Reading an antibody interface with a DUF4254 protein

The target is a DUF4254 domain-containing protein from Actinomycetes: MSKTSEREAVMDRLWEEHLRATFPDRLRGAEPAGIEMVLLDAAIAGCVSTWQDNGGYLDNELLRILRKRIADLDQVLPLLTDTEELRYCWRLHRLAVHAADSGARLH

The starting binder is an antibody Fv, with heavy-chain and light-chain variable domains: VH: EVQLVQSGAEVKKPGSSVKVSCKASGYISTDGIVSWVRQAPGQGLEWMGEIDPTVGFTYYAQKFQGRVTITADESTSTAYMELSSLRSEDTAVYYCARLEFEDDTLETYWGQGTLVTVSS VL: NFMLTQPHSVSESPGKTVTISCTRSSGSIGFPFNQWYQQRPGSAPTTVIYRGDERPSGVPDRFSGSIDSSSNSASLTISGLKTEDEADYYCQSYDWSTDQLVFGGGTKLTVL

The site is mostly helical. Target V10, R13, L14 and E17 face the heavy chain, the stretch around P78 faces the light chain, and a short loop leads into a helix carrying R87, W90 and R94, which both chains reach. Numbering runs sequentially along each chain, not by an antibody scheme, and residues without a chain label belong to the target.

All structures and binding outcomes here are computed predictions, not measurements. Each step makes its replacements on the best design so far, called the incumbent.

Step 1. Q: What comes of heavy-chain Y59L+F101W? The tyrosine lies against R94 and hydrogen-bonds to H98, while the phenylalanine rests on R87 and W90. A: The variant underperforms badly in silico, and the start remains the incumbent. No reliable pose emerges, so contacts cannot explain the result. A lost hydroxyl or an oversized ring might contribute.

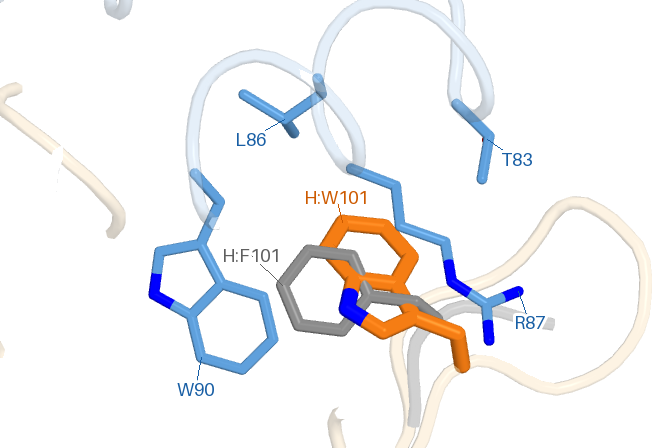
Heavy-chain F101W, with the old side chain gray, the new one orange, and target T83, L86, R87 and W90 blue. Each close-up shows one of several predicted models, with close polar atoms joined by dashes; only those that persist from model to model count as bonds in the text.

Step 2. Q: How does heavy-chain D31L + light-chain Y94F fare? The aspartate forms a salt bridge with R87, and the tyrosine hydrogen-bonds to R94. A: The pair is predicted to be very harmful and is dropped. The binder cannot be placed with confidence, but both replacements remove a polar partner for a target arginine, a plausible cost.

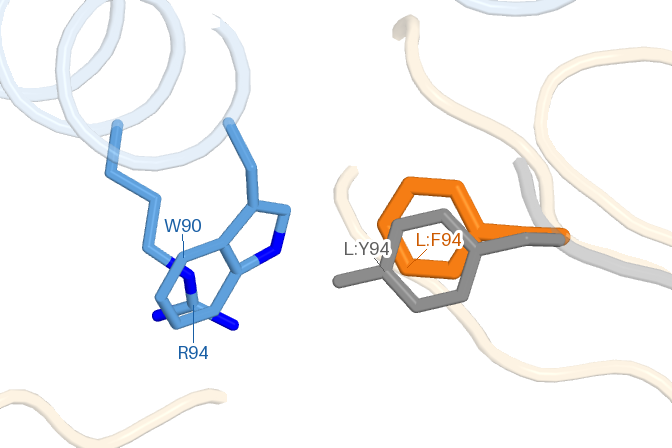
Light-chain Y94F, laid onto the incumbent's pose, beside target W90 and R94.

Step 3. Q: What about light-chain S28W+G30I, where both original residues only graze P78? A: It underperforms by a wide margin in silico, so the incumbent stays. The pose is too uncertain to read. Perhaps the loop cannot accommodate this much added bulk.

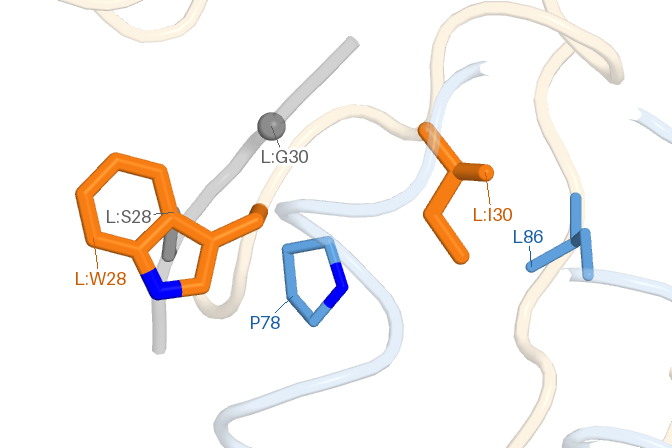
Light-chain S28W+G30I near target P78 and L86.

Step 4. Q: What happens with heavy-chain F101D + light-chain F33I? Both phenylalanines touch W90, and the heavy-chain one also meets R87. A: This step is predicted to be severely harmful and is discarded. There is no dependable pose, though removing aromatic rings from around W90 could outweigh any attraction between the new aspartate and R87.

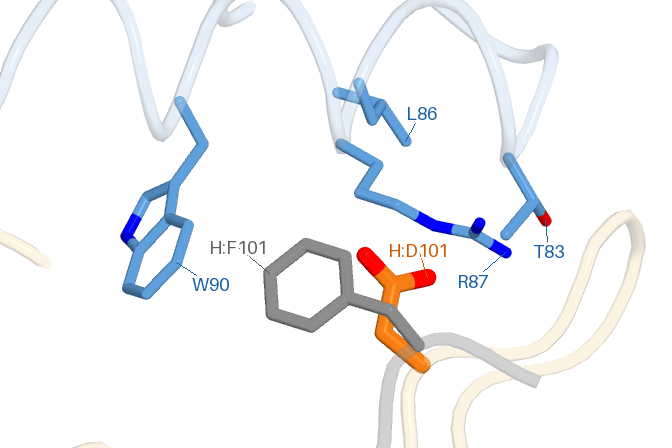
Heavy-chain F101D, laid onto the incumbent's pose, with target T83, L86, R87 and W90.

Step 5. Q: How does heavy-chain V55W+F101I compare? The valine sits on R13 and L14, the phenylalanine on R87 and W90, and each makes a backbone hydrogen bond to its arginine. A: The variant underperforms in silico and is set aside. Tryptophan reaches E17 and isoleucine keeps the old neighbours, but both backbone bonds vanish, as does the salt bridge from heavy-chain E50 to R94. Those polar losses may outweigh the added packing.

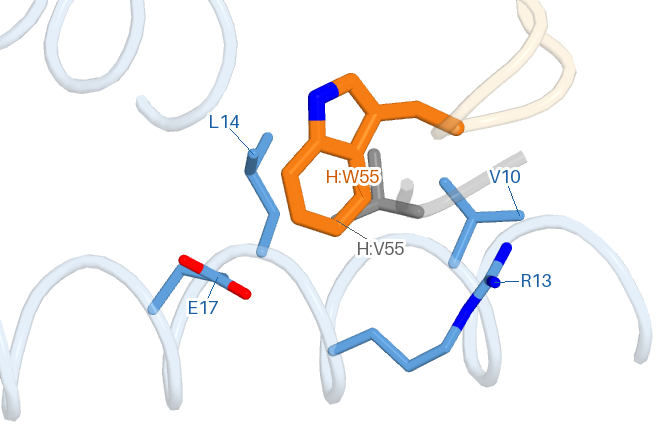
Heavy-chain V55W with target V10, R13, L14 and E17.

Step 6. Q: What follows from heavy-chain T54K + light-chain F31R? The threonine only brushes E17, and the phenylalanine only brushes P78. A: This pair outperforms the start in silico and becomes the incumbent. The lysine forms a salt bridge with E17, while the arginine skims P78 and T81. Heavy-chain D104 and L106 pick up T83, though heavy-chain Y59 loses its bond to H98. The new charge pair is a likely contributor, but is not tested alone.

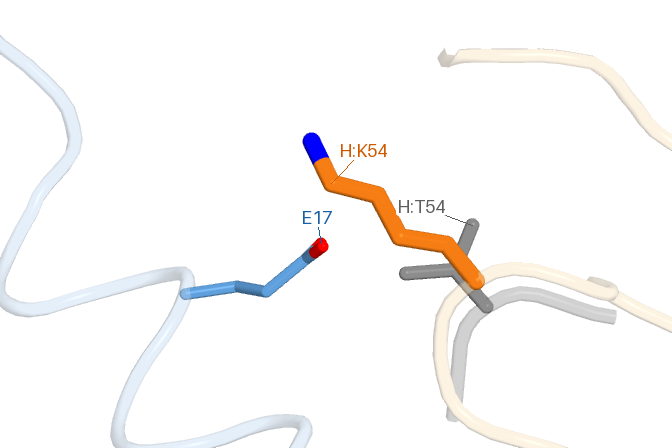
Heavy-chain T54K beside target E17.

Step 7. Q: What does heavy-chain F101A + light-chain D99Y do? The phenylalanine now covers T83, R87 and W90, and the aspartate hydrogen-bonds to W90. A: It is predicted to be very harmful, and neither replacement is kept. Tyrosine packs against and hydrogen-bonds to H93 and R94, but alanine offers only a backbone bond to R87, and salt bridges to R87 and R94 disappear elsewhere. The gains probably cannot cover these losses.

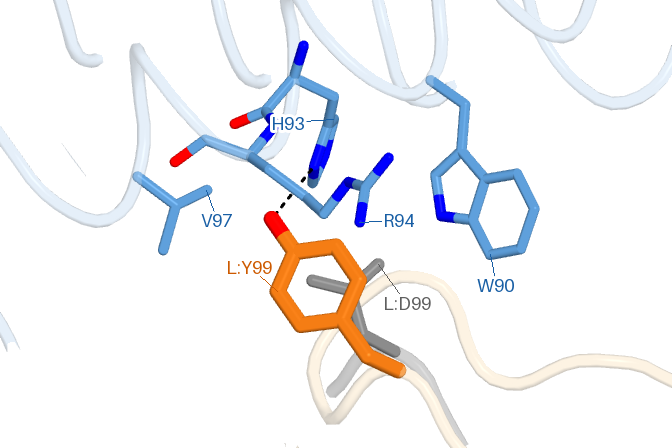
Light-chain D99Y with target W90, H93, R94 and V97.

Step 8. Q: How about light-chain P32L+F33L? The proline touches P78 and L86, and the phenylalanine touches L86 and W90. A: Predicted to be helpful, both leucines carry forward. Light-chain L32 lies along L80, T81, D82 and L86, light-chain L33 keeps its predecessor's partners, and heavy-chain L99 joins in at W90. A closer fit to the target's loop may explain the gain.

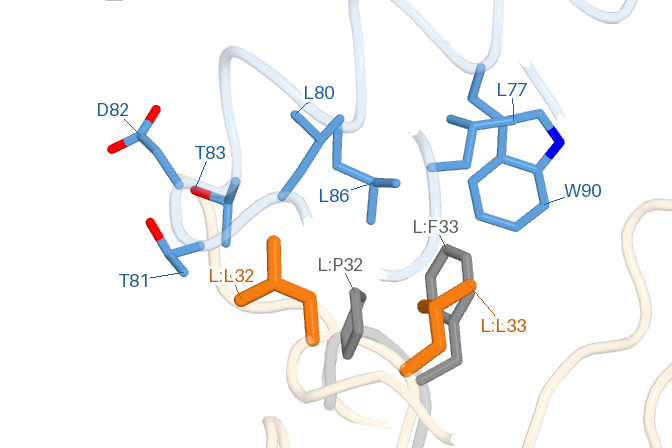
Light-chain P32L+F33L with target L80, T81, D82, L86 and W90.

Step 9. Q: Where does light-chain S28K+W96Y land? The serine rests on P78, and the tryptophan spans D74, L77, L86 and W90. A: The pair is predicted to be harmless but brings no advantage, so the incumbent holds. Lysine still meets P78, and tyrosine retains L77 and W90. A smaller aromatic ring seems adequate in this setting.

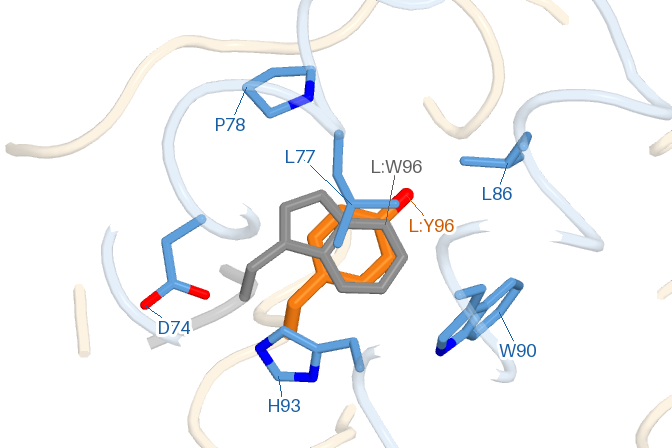
Light-chain W96Y with target D74, L77, L86 and W90.

Step 10. Q: What is the effect of heavy-chain F57N+L106Q? The phenylalanine contacts V10, L14, R94 and H98, and the leucine contacts T83 and L86. A: In silico the variant underperforms heavily and is rejected. Asparagine keeps only V10, and glutamine swaps packing for a hydrogen bond to T83. New polar links to R94 elsewhere apparently do not repay the lost nonpolar surface.

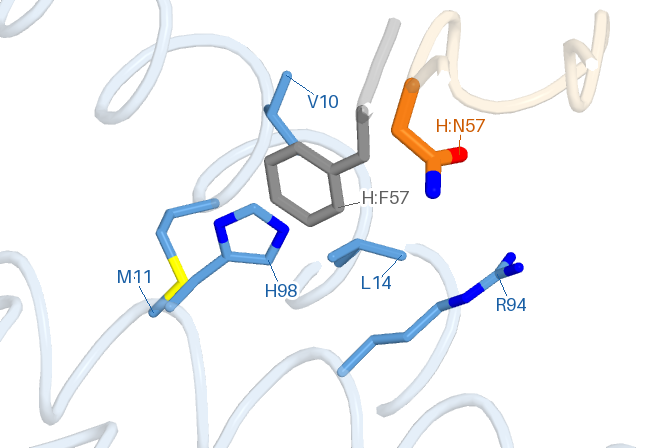
Heavy-chain F57N with target V10, L14, R94 and H98.

Step 11. Q: And heavy-chain F57M + light-chain L101W? The phenylalanine sits among V10, L14, R94 and H98, while the leucine has no lasting contact with the target. A: The combination outperforms the incumbent in silico and takes its place. Methionine preserves the ring's contacts, tryptophan just reaches W90, and light-chain Y94 gains a hydrogen bond to R94. Heavy-chain position 57 seems to need nonpolar character more than a ring, although either replacement could supply the gain.

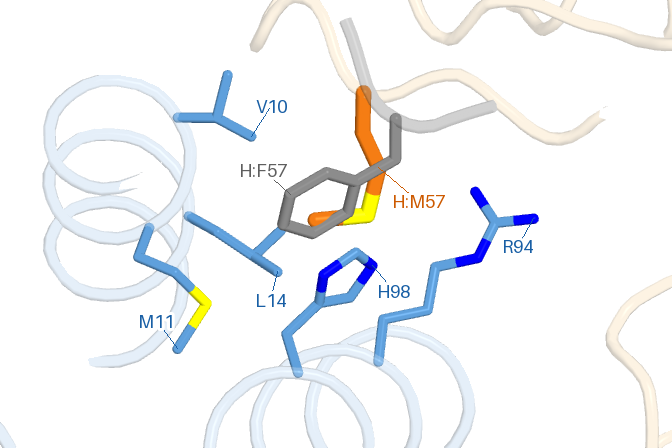
Heavy-chain F57M with target V10, L14, R94 and H98.

Step 12. Q: What results from heavy-chain D31E+E50D? The original acids form salt bridges with R87 and R94, respectively. A: The computed outcome is about level, and the incumbent stays. Both bridges lapse, but heavy-chain D52 pairs with R94 and the backbone of heavy-chain F101 bonds to R87. Nearby groups appear able to compensate.

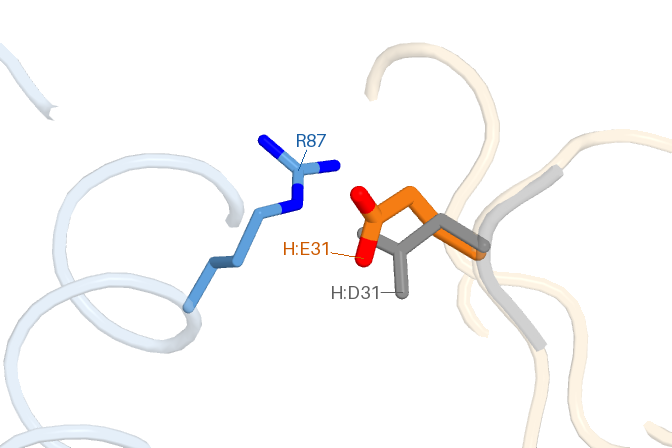
Heavy-chain D31E beside target R87.

Step 13. Q: How does heavy-chain M57L + light-chain G30D+D99S perform? The methionine touches V10, L14, R94 and H98, the glycine grazes P78, and the aspartate grazes H93 and V97. A: The set is predicted to be helpful and gives the next incumbent. Leucine keeps V10 and R94, the new aspartate settles against P78, and serine remains peripheral. Heavy-chain D52 takes over from heavy-chain E50 at R94, while heavy-chain K54 comes close to the like-charged R20. These mixed changes point to no single cause.

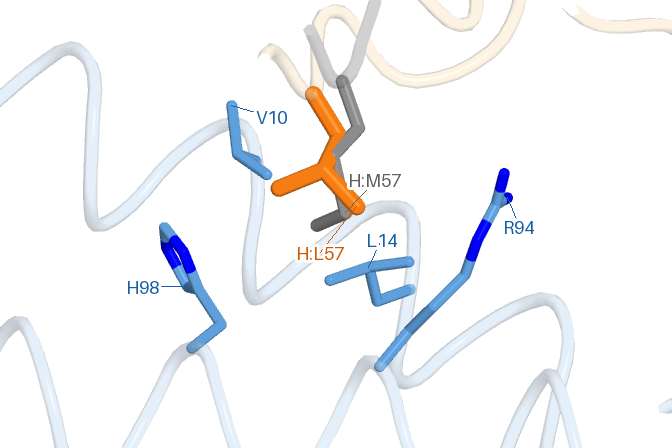
Heavy-chain M57L with target V10, L14, R94 and H98.

Step 14. Q: What comes of light-chain D30V+S99D? The aspartate lies on P78, and the serine lightly touches H93 and V97. A: The pair underperforms in silico and is not adopted. Valine still meets P78. The restored light-chain D99 forms a salt bridge with R94, as does heavy-chain E50, while heavy-chain D52 shifts to R87. The contacts do not readily explain the decline, and extra salt bridges evidently guarantee nothing.

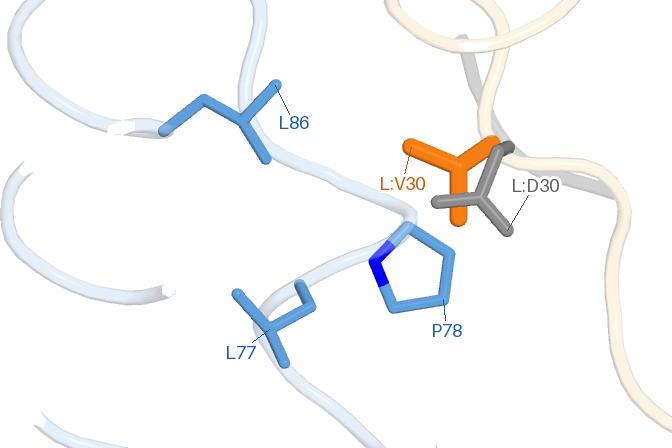
Light-chain D30V with target L77, P78 and L86.

Step 15. Q: What about heavy-chain D104L + light-chain W96V+W101I? The aspartate touches T83, light-chain W96 spreads over D74, L77, P78, L86, W90 and H93, and light-chain W101 leans on W90. A: This step is predicted to be strongly harmful, leaving the incumbent in place. Leucine adds E84, but valine packs only against L77 and W90, with a backbone bond to R94, and isoleucine loses steady contact. Thinner aromatic cover is a likely cost.

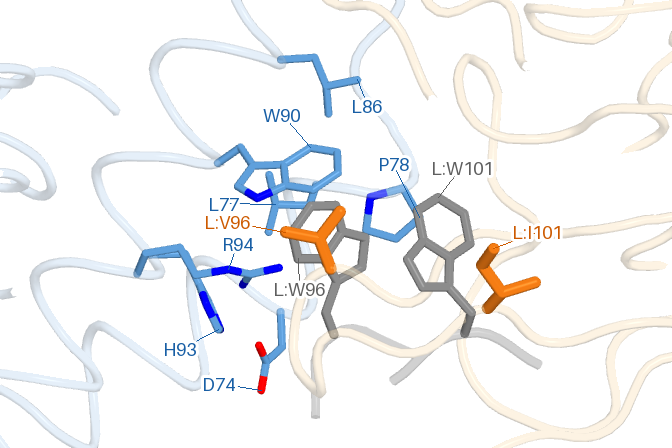
Light-chain W96V+W101I with target L77, L86, W90, H93 and R94.

Step 16. Q: How does heavy-chain F101Q + light-chain D30R+R51N fare? The phenylalanine rests on R87 and W90, the aspartate on P78, and the arginine hardly reaches T83. A: It underperforms in silico and is dropped. The new arginine hydrogen-bonds to the P78 backbone, asparagine stays marginal, and glutamine makes only a backbone bond to R87. Losing the phenylalanine may matter, since every step replacing it falls behind, though always alongside other changes.

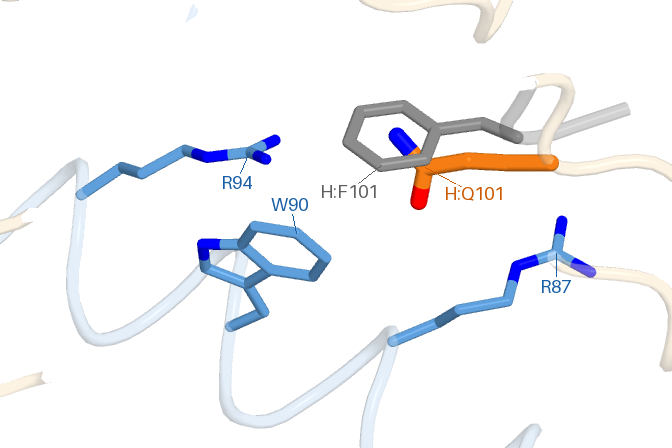
Heavy-chain F101Q with target R87, W90 and R94.

Step 17. Q: What happens with heavy-chain V55T + light-chain L32P+W96Y? The valine touches R13, L14 and E17, the leucine lines L80 through T83 and L86, and the tryptophan covers its patch around L77 and W90. A: The set is predicted to be harmful, so the incumbent remains. Threonine loses E17, proline keeps only L86, and tyrosine holds L77, P78 and W90. Since that tyrosine is tolerated in step 9, suspicion falls more on the lost loop contacts or the threonine.

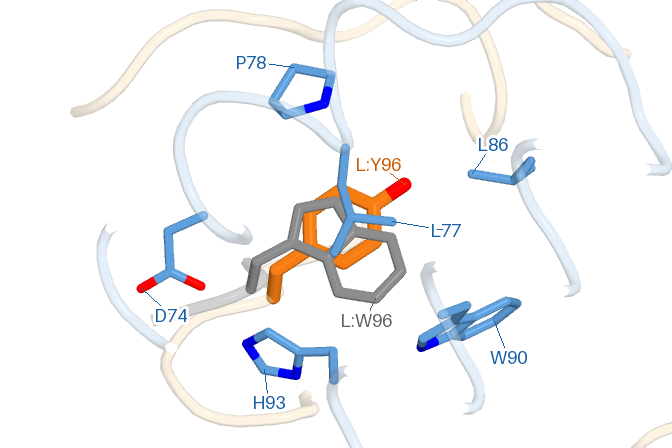
Light-chain W96Y with target L77, P78, W90 and H93.

Step 18. Q: What does light-chain S28K+R31Y do? The serine touches P78, while the arginine lies on L79 and T81 and shares a backbone-to-backbone hydrogen bond with P78. A: Predicted to be harmless but no better, the pair is not carried forward. Lysine picks up L79, and tyrosine keeps T81 and the backbone bond. That bond needs no particular side chain, which may explain the tolerance.

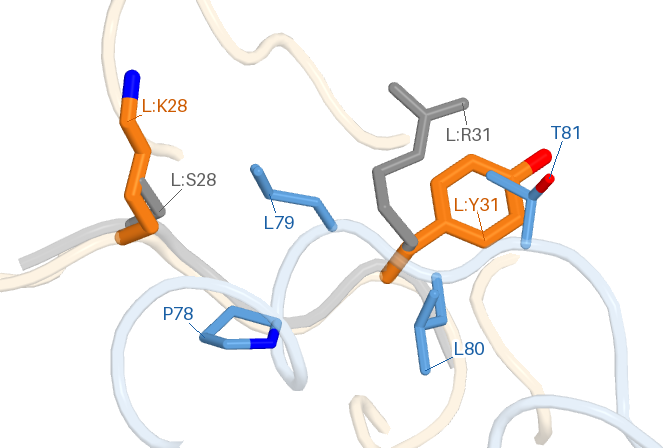
Light-chain S28K+R31Y with target P78, L79, L80 and T81.

The best design overall comes from step 13 and far outperforms the start in silico. It carries heavy-chain T54K+F57L and light-chain G30D+F31R+P32L+F33L+D99S+L101W, and its interface is modelled with confidence.

Its sequence is: VH: EVQLVQSGAEVKKPGSSVKVSCKASGYISTDGIVSWVRQAPGQGLEWMGEIDPKVGLTYYAQKFQGRVTITADESTSTAYMELSSLRSEDTAVYYCARLEFEDDTLETYWGQGTLVTVSS VL: NFMLTQPHSVSESPGKTVTISCTRSSGSIDRLLNQWYQQRPGSAPTTVIYRGDERPSGVPDRFSGSIDSSSNSASLTISGLKTEDEADYYCQSYDWSTSQWVFGGGTKLTVL

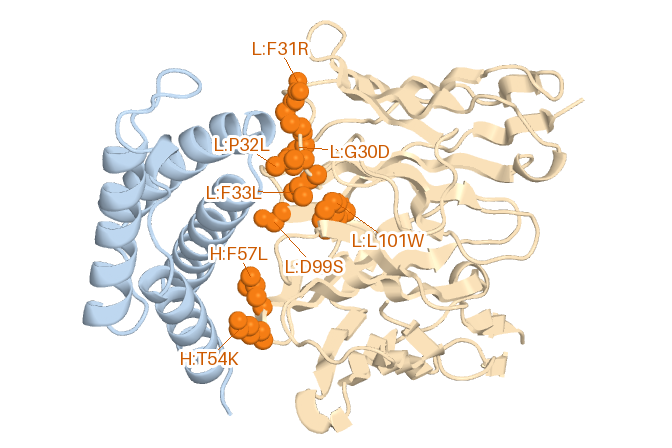
The final complex, with the target pale blue, the binder pale orange, and side chains that differ from the start as orange spheres.

For this target, the predictions favor a hydrophobic enclosure around W90, built from heavy-chain I33, L99 and F101 and light-chain L33, W96 and W101. They point to phenylalanine at heavy-chain 101, an aromatic ring at light-chain 96, and leucine at light-chain 32 to follow the target's loop. Toward V10 and L14, they favor valine at heavy-chain 55 and a nonpolar residue such as leucine or methionine at heavy-chain 57.

Around that core, the favored design matches charges, pairing heavy-chain K54 with E17, heavy-chain D31 with R87 and heavy-chain D52 with R94. Light-chain 28 and 31 look more permissive, although bulky hydrophobic residues at light-chain 28 and 30 together fare poorly. Because replacements always come in groups, each preference is an inference. The predictions argue against stripping polar partners from the target's arginines, shrinking the aromatics at heavy-chain 101 and light-chain 96 to small side chains, and trading broad nonpolar packing for scattered hydrogen bonds.